# A helical minibinder against an McjB-like domain

The starting design was an 87-residue helical minibinder modelled against the microcin J25-processing protein McjB C-terminal domain-containing protein from Sandaracinus amylolyticus.

Target sequence: MRYVALRIELAHRYRSDPLDALLTSLDGSSRRVPATREDVAEAIRLGERVARHWPVGSDTCLFRALARYALLHEAGHAPRFVMGIDEDDVAKGHAWVELAGVPFLEPRSPRFRRTLEHPPRA

Starting design: MSREERRRERNLRIMKRLMEEAGERLGEILADRLDLSDDEIDRYAERYFDRLMRGYRDQFPGMIDEEVREQAREAFKRAFREHYRSR

Folding the sequences together gives this model.
């Protein structure tokens, strides 16, 4: 399954690369597996369910967002990776992905103050 | 410069941005809720920073070494003080 292999690869690369460099390298990836947004969402939901029950490394919002970013990019979409802090508890951070400004596979609207976006805003 | 130095510089930039936003927001929240003296401002920021680092270390594994942590501390404290006082 591509999702599981990707999570393993991202975990290894994250140990050696800073986050910005990792995201930039995902933009330059030659892997292309065209798929609709809905097909990518189904693949991600299945892969995340597997990842919760299979020890493939840390299962944090950061790694979930990185995997979502990579798969959406490989499928031909233009995802945006976002980090932020909770406006009501600044000790809580979050990472997620957006398509056309809309959070992707997030259960609720973000209540986060944005601290990093990739690609950067123009 | 080395790969390790570039990685540290990028991690520091990301973490400083997080700390500046956290300090700003915390200052905004507390300006209406607490009446801290000048001495209490720095002590409150120090205690809160320890809480921030515990949470962020789990979420961003490997991004925070001692050098990054020290500069993040100063960025957070400065932002908190500035925004708490400016009300």
């Amino acid at each position: 399954m591509r999702y599981v292999a990707l999570r393993i690869e991202l975990a290894h690369r994250y140990r050696s690369d800073p986050l910005d460099a990792l995201l930039t390298s995902l933009d330059g990836s030659s892997r292309r597996v065209p798929a609709t947004r809905e097909d990518v969402a189904e693949a991600i939901r299945l892969g995340e369910r597997v990842a919760r029950h299979w020890p493939v490394g840390s299962d944090t919002c950061l790694f979930r967002a990185l995997a979502r970013y990579a798969l959406l990019h490989e499928a031909g979409h233009a995802p945006r990776f976002v980090m932020g802090i909770d406006e009501d508890d600044v000790a809580k951070g979050h990472a997620w992905v957006e398509l056309a400004g809309v959070p992707f596979l997030e259960p609720r609207s973000p209540r986060f103050r944005r601290t990093l976006e990739h690609p950067p805003r123009a | 410069m080395s790969r390790e130095e570039r990685r540290r510089e990028r991690n520091l930039r990301i973490m400083k941005r997080l700390m500046e936003e956290a300090g700003e927001r915390l200052g905004e929240i507390l300006a209406d809720r607490l009446d801290l003296s000048d001495d209490e401002i720095d002590r409150y920021a120090e205690r809160y920073f320890d809480r921030l680092m515990r949470g962020y270390r789990d979420q961003f594994p490997g991004m925070i070494d001692e050098e990054v942590r020290e500069q993040a501390r100063e960025a957070f404290k400065r932002a908190f003080r500035e925004h708490y006082r400016s009300r």

The binder's first helix ran from the target's Ser16–Asp20 segment, past Leu116 and Thr115, to Arg113, which was ringed by the binder's Glu21, Glu24 and Glu28. Its second helix lay against the target loop bearing Asp89, Val90 and Ala91, and the loop that followed reached the target's Met83 and Tyr14.

All structures here were computed, and each outcome reflects a prediction about the interface rather than a measured affinity.

## 1. L18M

Replacing Leu18 in the first helix with methionine made predicted binding much stronger than in the starting design. Both side chains packed against the target's Thr115. Farther along the helix, the binder's Arg7 moved its hydrogen bond from the backbone of the target's Ser16 to that of Arg15, and gained packing against Arg15 and Asp17. A flexible, unbranched methionine may have let the helix settle more comfortably, although the contacts did not account for so large a gain. L18M was carried forward.

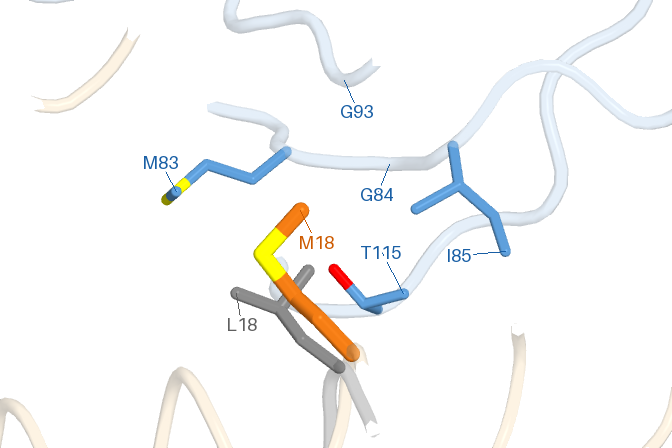
L18M with the target's Met83, Ile85 and Thr115; in the close-ups, the old side chain is gray, the new one orange and target residues blue. Each close-up shows one of several predicted models, with close polar atoms joined by dashes; the discussion ignores those that don't recur across predictions.

## 2. R25S

The R25S mutant scored far below the best design so far. Arg25, in the first helix, had donated a hydrogen bond to the backbone of the target's Glu87 while lying against Val90 and Arg113. With serine, no reliable binding arrangement emerged. So short a side chain presumably could supply neither the reach nor the packing surface of arginine.

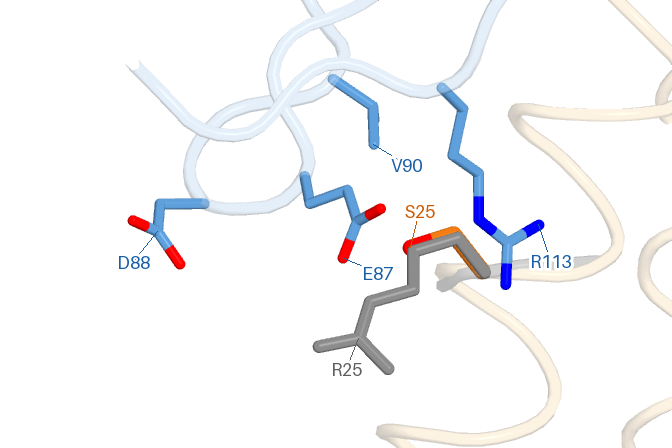
R25S with the target's Glu87, Val90 and Arg113.

## 3. F60H

Predicted binding became much weaker with F60H. From the loop after the second helix, Phe60 had nestled against the target's Leu62, Met83, Gly93 and His94, whereas the histidine mutant could not be placed with confidence. Histidine is also aromatic, but it is smaller and more polar, and probably suited the greasy leucine and methionine side chains poorly.

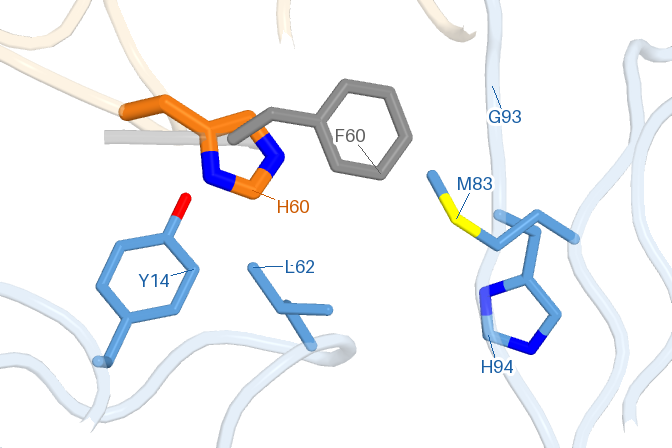
F60H, laid onto the earlier design's pose, with the target's Leu62, Met83, Gly93 and His94.

## 4. R17K

R17K left predicted binding essentially unchanged. Lysine rested on the target's Thr115 as arginine had, suggesting that a long, flexible, positively charged side chain sufficed at this first-helix position. The binder's Tyr56 and Pro61 lost contact with the target's Lys92 and Thr60, respectively, at no evident cost. Arg17 was retained.

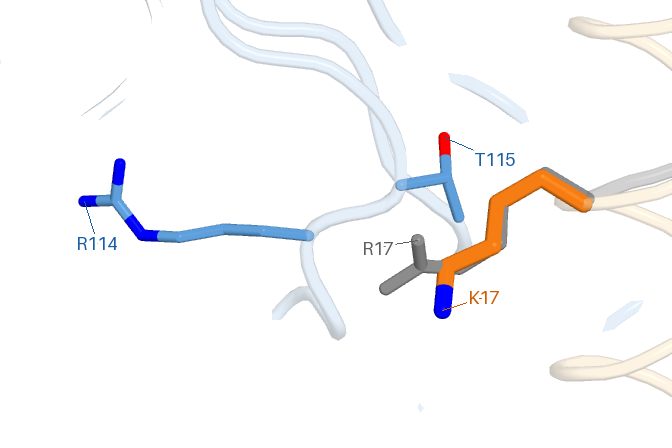
R17K with the target's Arg114 and Thr115.

## 5. R25L

With leucine at position 25, the design scored far below the best so far. Leu25 packed against the target's Ile85, Glu87, Val90 and Arg113, but could not form arginine's hydrogen bond to the Glu87 backbone. The salt bridge from the binder's Glu28 to Arg113 also disappeared, while its Arg13 gained one to the target's Asp20. Serine and leucine both lacked the long polar reach of arginine, which suggested that this mattered more than hydrophobic packing or relief from the like charge of Arg113.

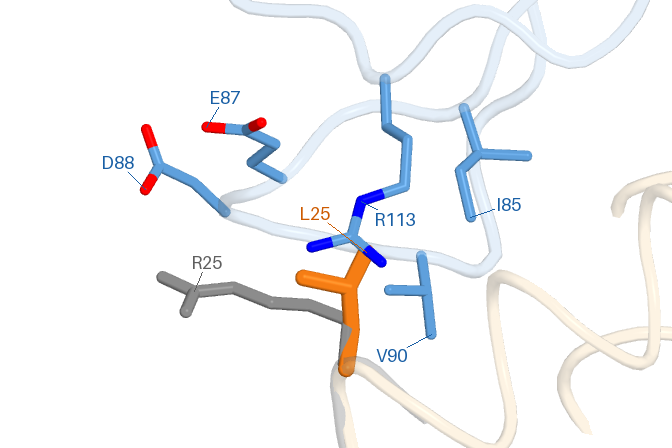
R25L with the target's Ile85, Glu87, Val90 and Arg113.

## 6. R17Y

Tyrosine in place of Arg17 gave much weaker predicted binding. The ring still touched the target's Thr115, but contacts shifted elsewhere. The binder's Arg7 lost packing against the target's Arg15 and Ser16, Met18 replaced Ile14 against the target's Met83, and Tyr48 gained a hydrogen bond to the target's Asp89. Since lysine had been tolerated, the ring's rigid bulk or the loss of positive charge may have unsettled the helix.

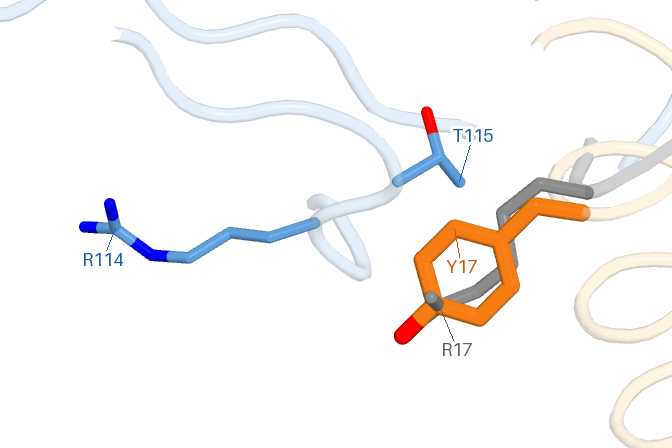
R17Y with the target's Arg114 and Thr115.

## 7. R10N

The R10N mutant scored above the best design so far. Arg10, early in the first helix, had packed against the target's Pro18 and Asp20 and formed a salt bridge with the latter. Asparagine kept the packing and made hydrogen bonds to the backbone of Leu19 and Asp20, as well as to the Asp20 side chain. The binder's Arg13 took over the salt bridge, although Arg7 lost its hydrogen bond to the target's Arg15 backbone.

A short amide can both donate and accept hydrogen bonds, and it apparently matched this exposed backbone while leaving the charge pairing to a neighbor. L18M/R10N became the parent of the next mutants.

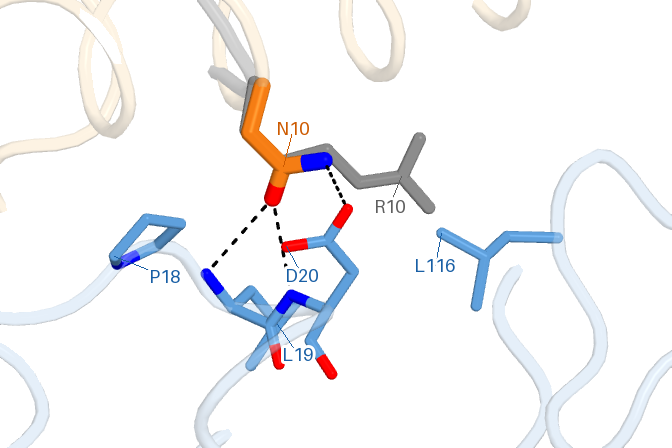
R10N with the target's Pro18, Leu19 and Asp20.

## 8. A22W

Enlarging Ala22 to tryptophan made predicted binding much weaker. Alanine had touched only the target's Val90, while tryptophan spread across Ile85, Asp89, Val90 and Lys92. Its neighbors on the first helix lost ground: Arg25 no longer packed against the target's Glu87 and Val90, nor Glu21 against Arg113. The large ring probably crowded a close-fitting spot, so that its added contacts came at the expense of better ones.

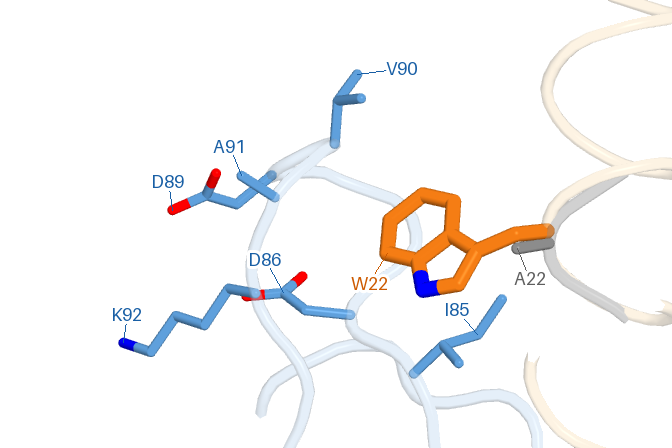
A22W with the target's Ile85, Asp89, Val90 and Lys92.

## 9. R6E

Reversing the charge with R6E produced a score level with the best design so far. Arginine and glutamate alike only grazed the target's Pro18. This position near the start of the first helix had no charged partner on the target, which probably explained its indifference. The substitution was not kept.

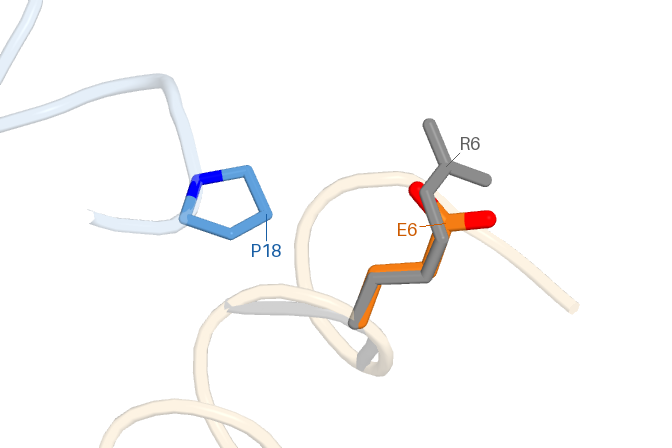
R6E with the target's Pro18.

## 10. Q59E

Predicted binding held about steady with Q59E. At the end of the second helix, Gln59 had packed against the target's Gly93 and hydrogen-bonded to its backbone. Glutamate, which lacks the amide donor, merely brushed Thr60, Cys61, Leu62 and Gly93. The hydrogen bond therefore seemed dispensable, at least with a replacement of similar size. Gln59 stayed in the design.

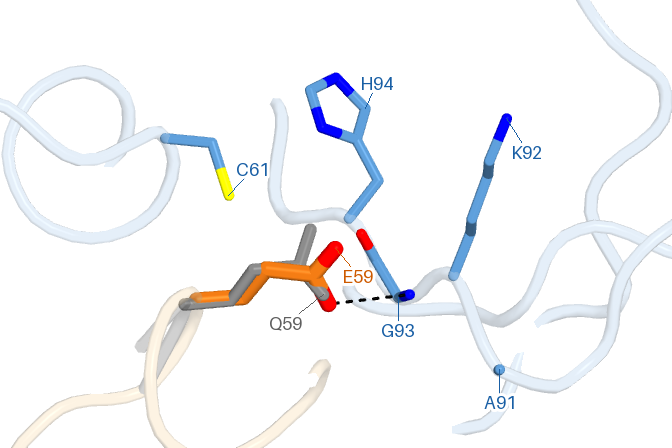
Q59E with the target's Cys61, Gly93 and His94.

## 11. S37D

S37D scored about the same as the best design so far and was set aside. The position lay in the loop between the first two helices, where neither serine nor aspartate made lasting contact with the target.

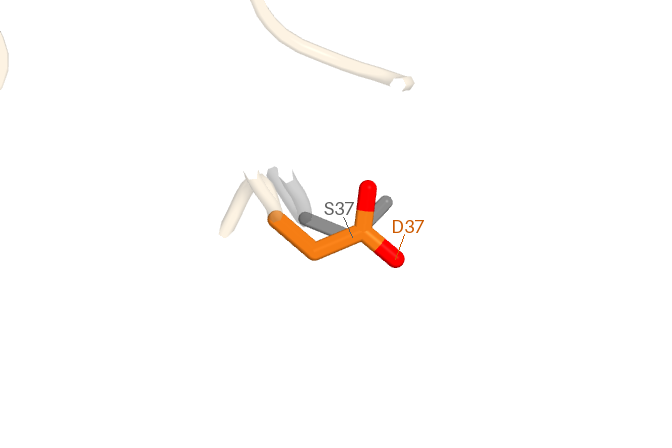
S37D, with no target residue close enough to be drawn.

## 12. E21Q

Neutralizing Glu21 to glutamine made no appreciable difference to predicted binding. The salt bridge from this first-helix residue to the target's Arg113 became a hydrogen bond, and packing against Arg113 and Thr115 persisted. With the binder's Glu24 and Glu28 still paired to that arginine, a neutral polar partner appeared to be enough. Glu21 was retained.

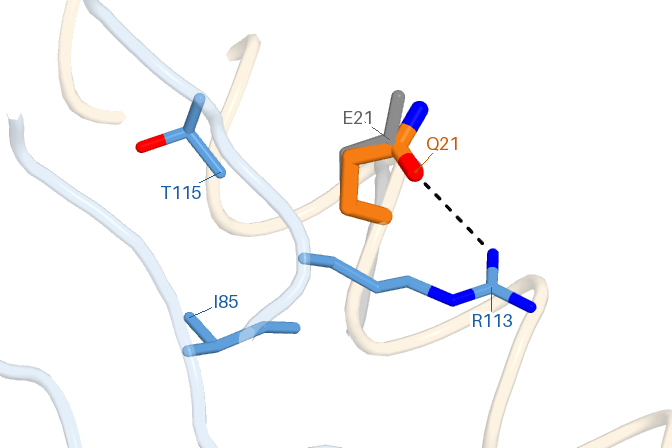
E21Q with the target's Ile85, Arg113 and Thr115.

## 13. L52V

The L52V mutant scored on a par with the best design so far and was not adopted. From the second helix, valine covered the target's Val90 and Ala91 just as leucine had. The binder's Met18 and Tyr56 picked up contacts with the target's Ile85 and Gly93, respectively. Either aliphatic side chain seemed adequate for this nonpolar part of the loop.

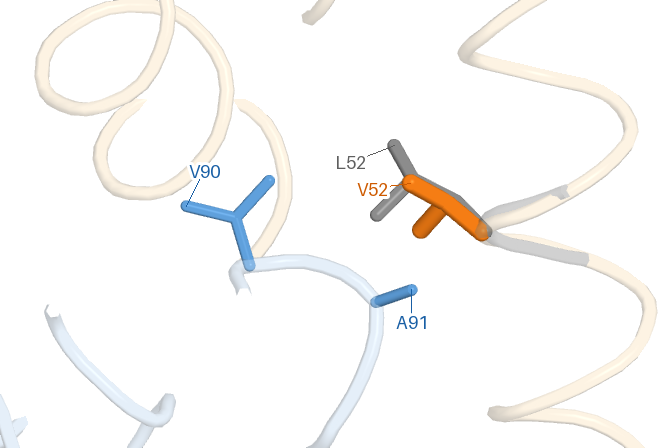
L52V with the target's Val90 and Ala91.

## 14. Q59F

Phenylalanine at position 59 weakened predicted binding. It gave up glutamine's hydrogen bond to the target's Gly93, packed against Cys61, Leu62, Met83, Gly93 and His94, and bonded to Tyr14 through its own backbone. Meanwhile, the binder's Phe60, Ile14 and Pro61 lost their respective contacts with the target's Leu62, Met83 and Phe63. Glutamate had shed the same hydrogen bond without penalty, so the likelier cause was a second ring competing for the surface that Phe60 already occupied.

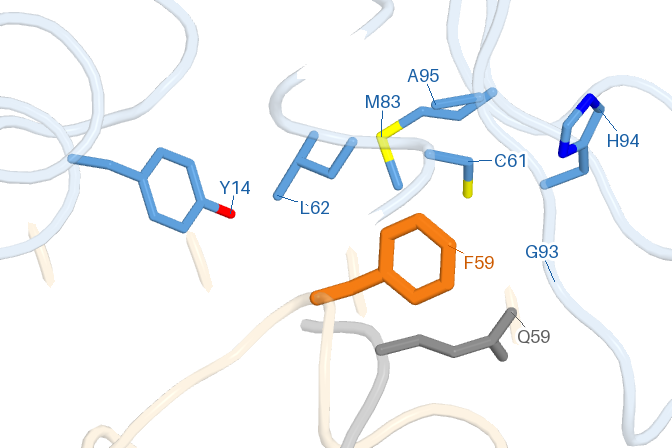
Q59F, with the old binder laid onto the new pose, beside the target's Tyr14, Leu62, Met83, Gly93 and His94.

## 15. Y44V

Y44V left the score roughly where it was. Neither residue at this second-helix position engaged the target steadily. One turn away, the binder's Tyr48 lost its packing against the target's Val90, a contact that apparently contributed little. Tyr44 was kept.

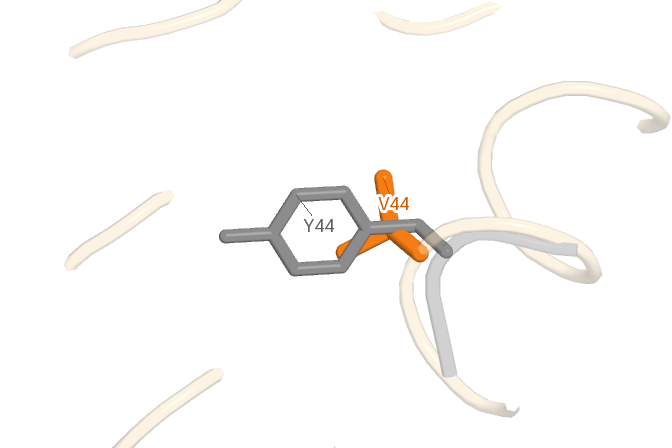
Y44V, with no target residue near enough to be shown.

## 16. K16A

Trimming Lys16 to alanine gave predicted binding comparable to that of the best design so far. Although it lay on the first helix, the position had no persistent target contact before or after, so there was little to gain or lose. The substitution was not carried forward.

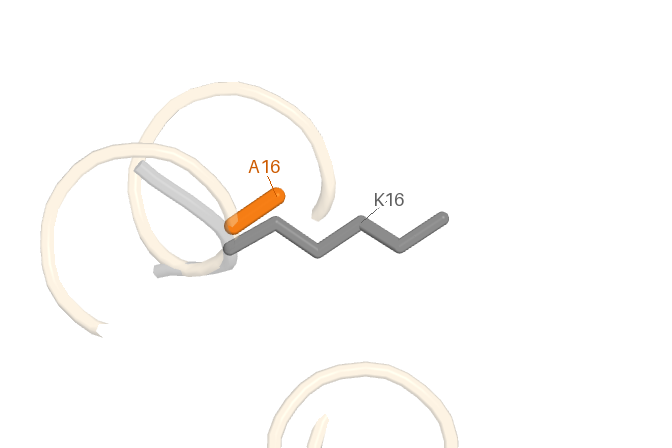
K16A, with no target residue within drawing distance.

## 17. R6K

The conservative R6K mutant scored much like its parent, which remained the best design so far. Lysine skimmed the target's Pro18 as lightly as arginine and glutamate had, consistent with a position at the rim of the interface.

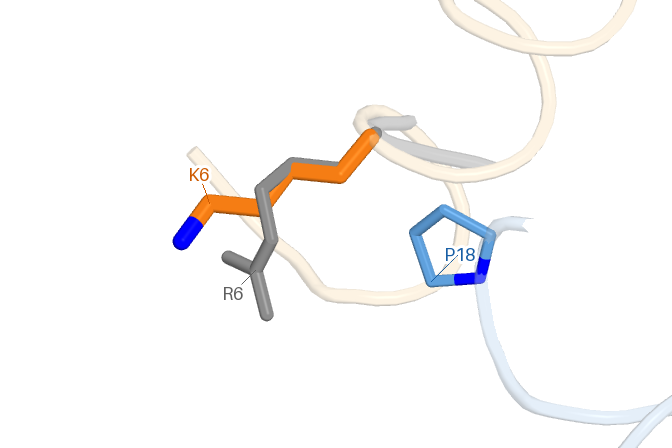
R6K with the target's Pro18.

## 18. I14P

Predicted binding was much weaker with proline in place of Ile14. Isoleucine had lain against the target's Leu19, Met83 and Leu116, and proline reached only Leu116. The binder's Asn10 lost its hydrogen bond to the target's Leu19 backbone, while Arg3 and Arg7 lost packing against the target's Ser16 and Asp17. Proline lacks the backbone NH that a helix needs, so it probably distorted the first helix as well as leaving hydrophobic surface uncovered. This mutant could not separate the two effects.

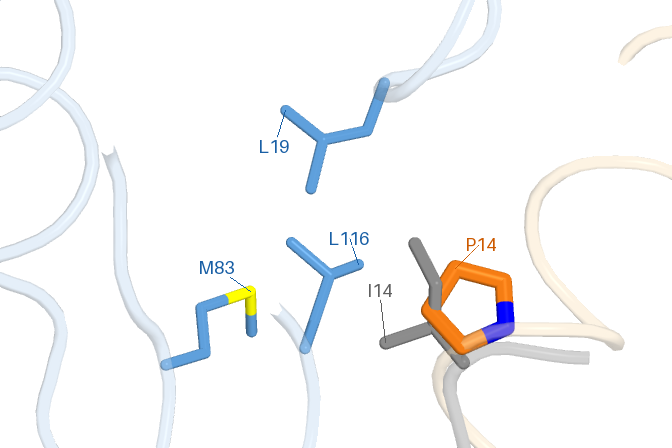
I14P with the target's Leu19, Met83 and Leu116.

## 19. E28L

E28L scored about level with the best design so far and was not kept. The salt bridge from this first-helix position to the target's Arg113 vanished, and leucine found no steady partner. Packing shifted nearby, with the binder's Met18 and Tyr56 gaining the target's Ile85 and Arg25 losing its packing on Glu87. As with E21Q, the remaining glutamates may have been enough to satisfy Arg113.

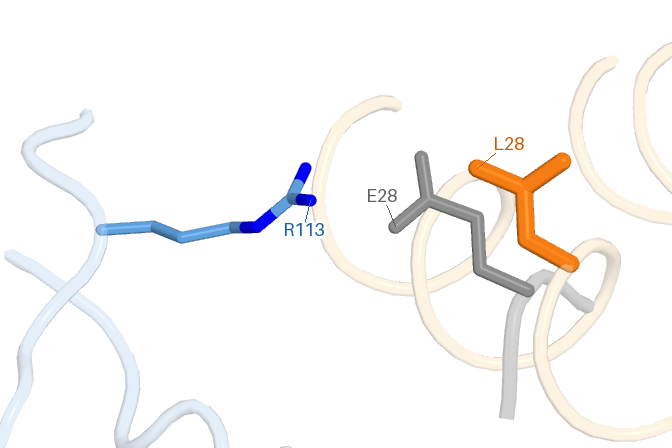
E28L with the target's Arg113.

## The resulting design

The best design overall was L18M/R10N. It scored far above the starting design, and its interface was predicted with confidence.

Final sequence: MSREERRRENNLRIMKRMMEEAGERLGEILADRLDLSDDEIDRYAERYFDRLMRGYRDQFPGMIDEEVREQAREAFKRAFREHYRSR

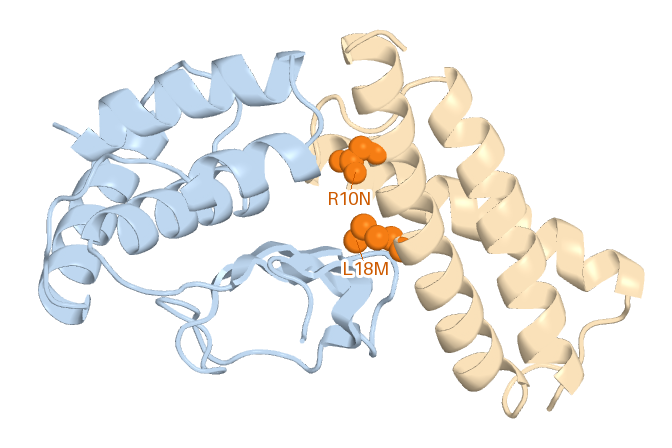
The whole final complex, with the target in pale blue, the binder in pale orange and the side chains that differ from the start as orange spheres.

## What this target wants from a binder

The predictions favored a hydrophobic center, with the binder's Ile14 against the target's Leu19, Met83 and Leu116, and its Phe60 against Leu62 and Met83. Methionine was preferred to leucine at binder position 18, beside the target's Thr115, while leucine and valine served equally at position 52, over Val90 and Ala91.

Around that center, they favored side chains able to hydrogen-bond to the target's backbone: a short asparagine at binder position 10 for Leu19 and Asp20, and a long arginine at position 25 for Glu87. Position 17 did best with a flexible, basic residue. The salt bridges from binder positions 21 and 28 to the target's Arg113 could each be spared singly, and positions 6, 16, 37 and 44 tolerated the substitutions tried.

The predictions argued against large rings at binder positions 17, 22 and 59, where the native arginine, small alanine and polar glutamine fared better even when a ring touched more of the target. They also disfavored a polar ring at position 60, a short or purely hydrophobic side chain at position 25, and proline at position 14 in the first helix.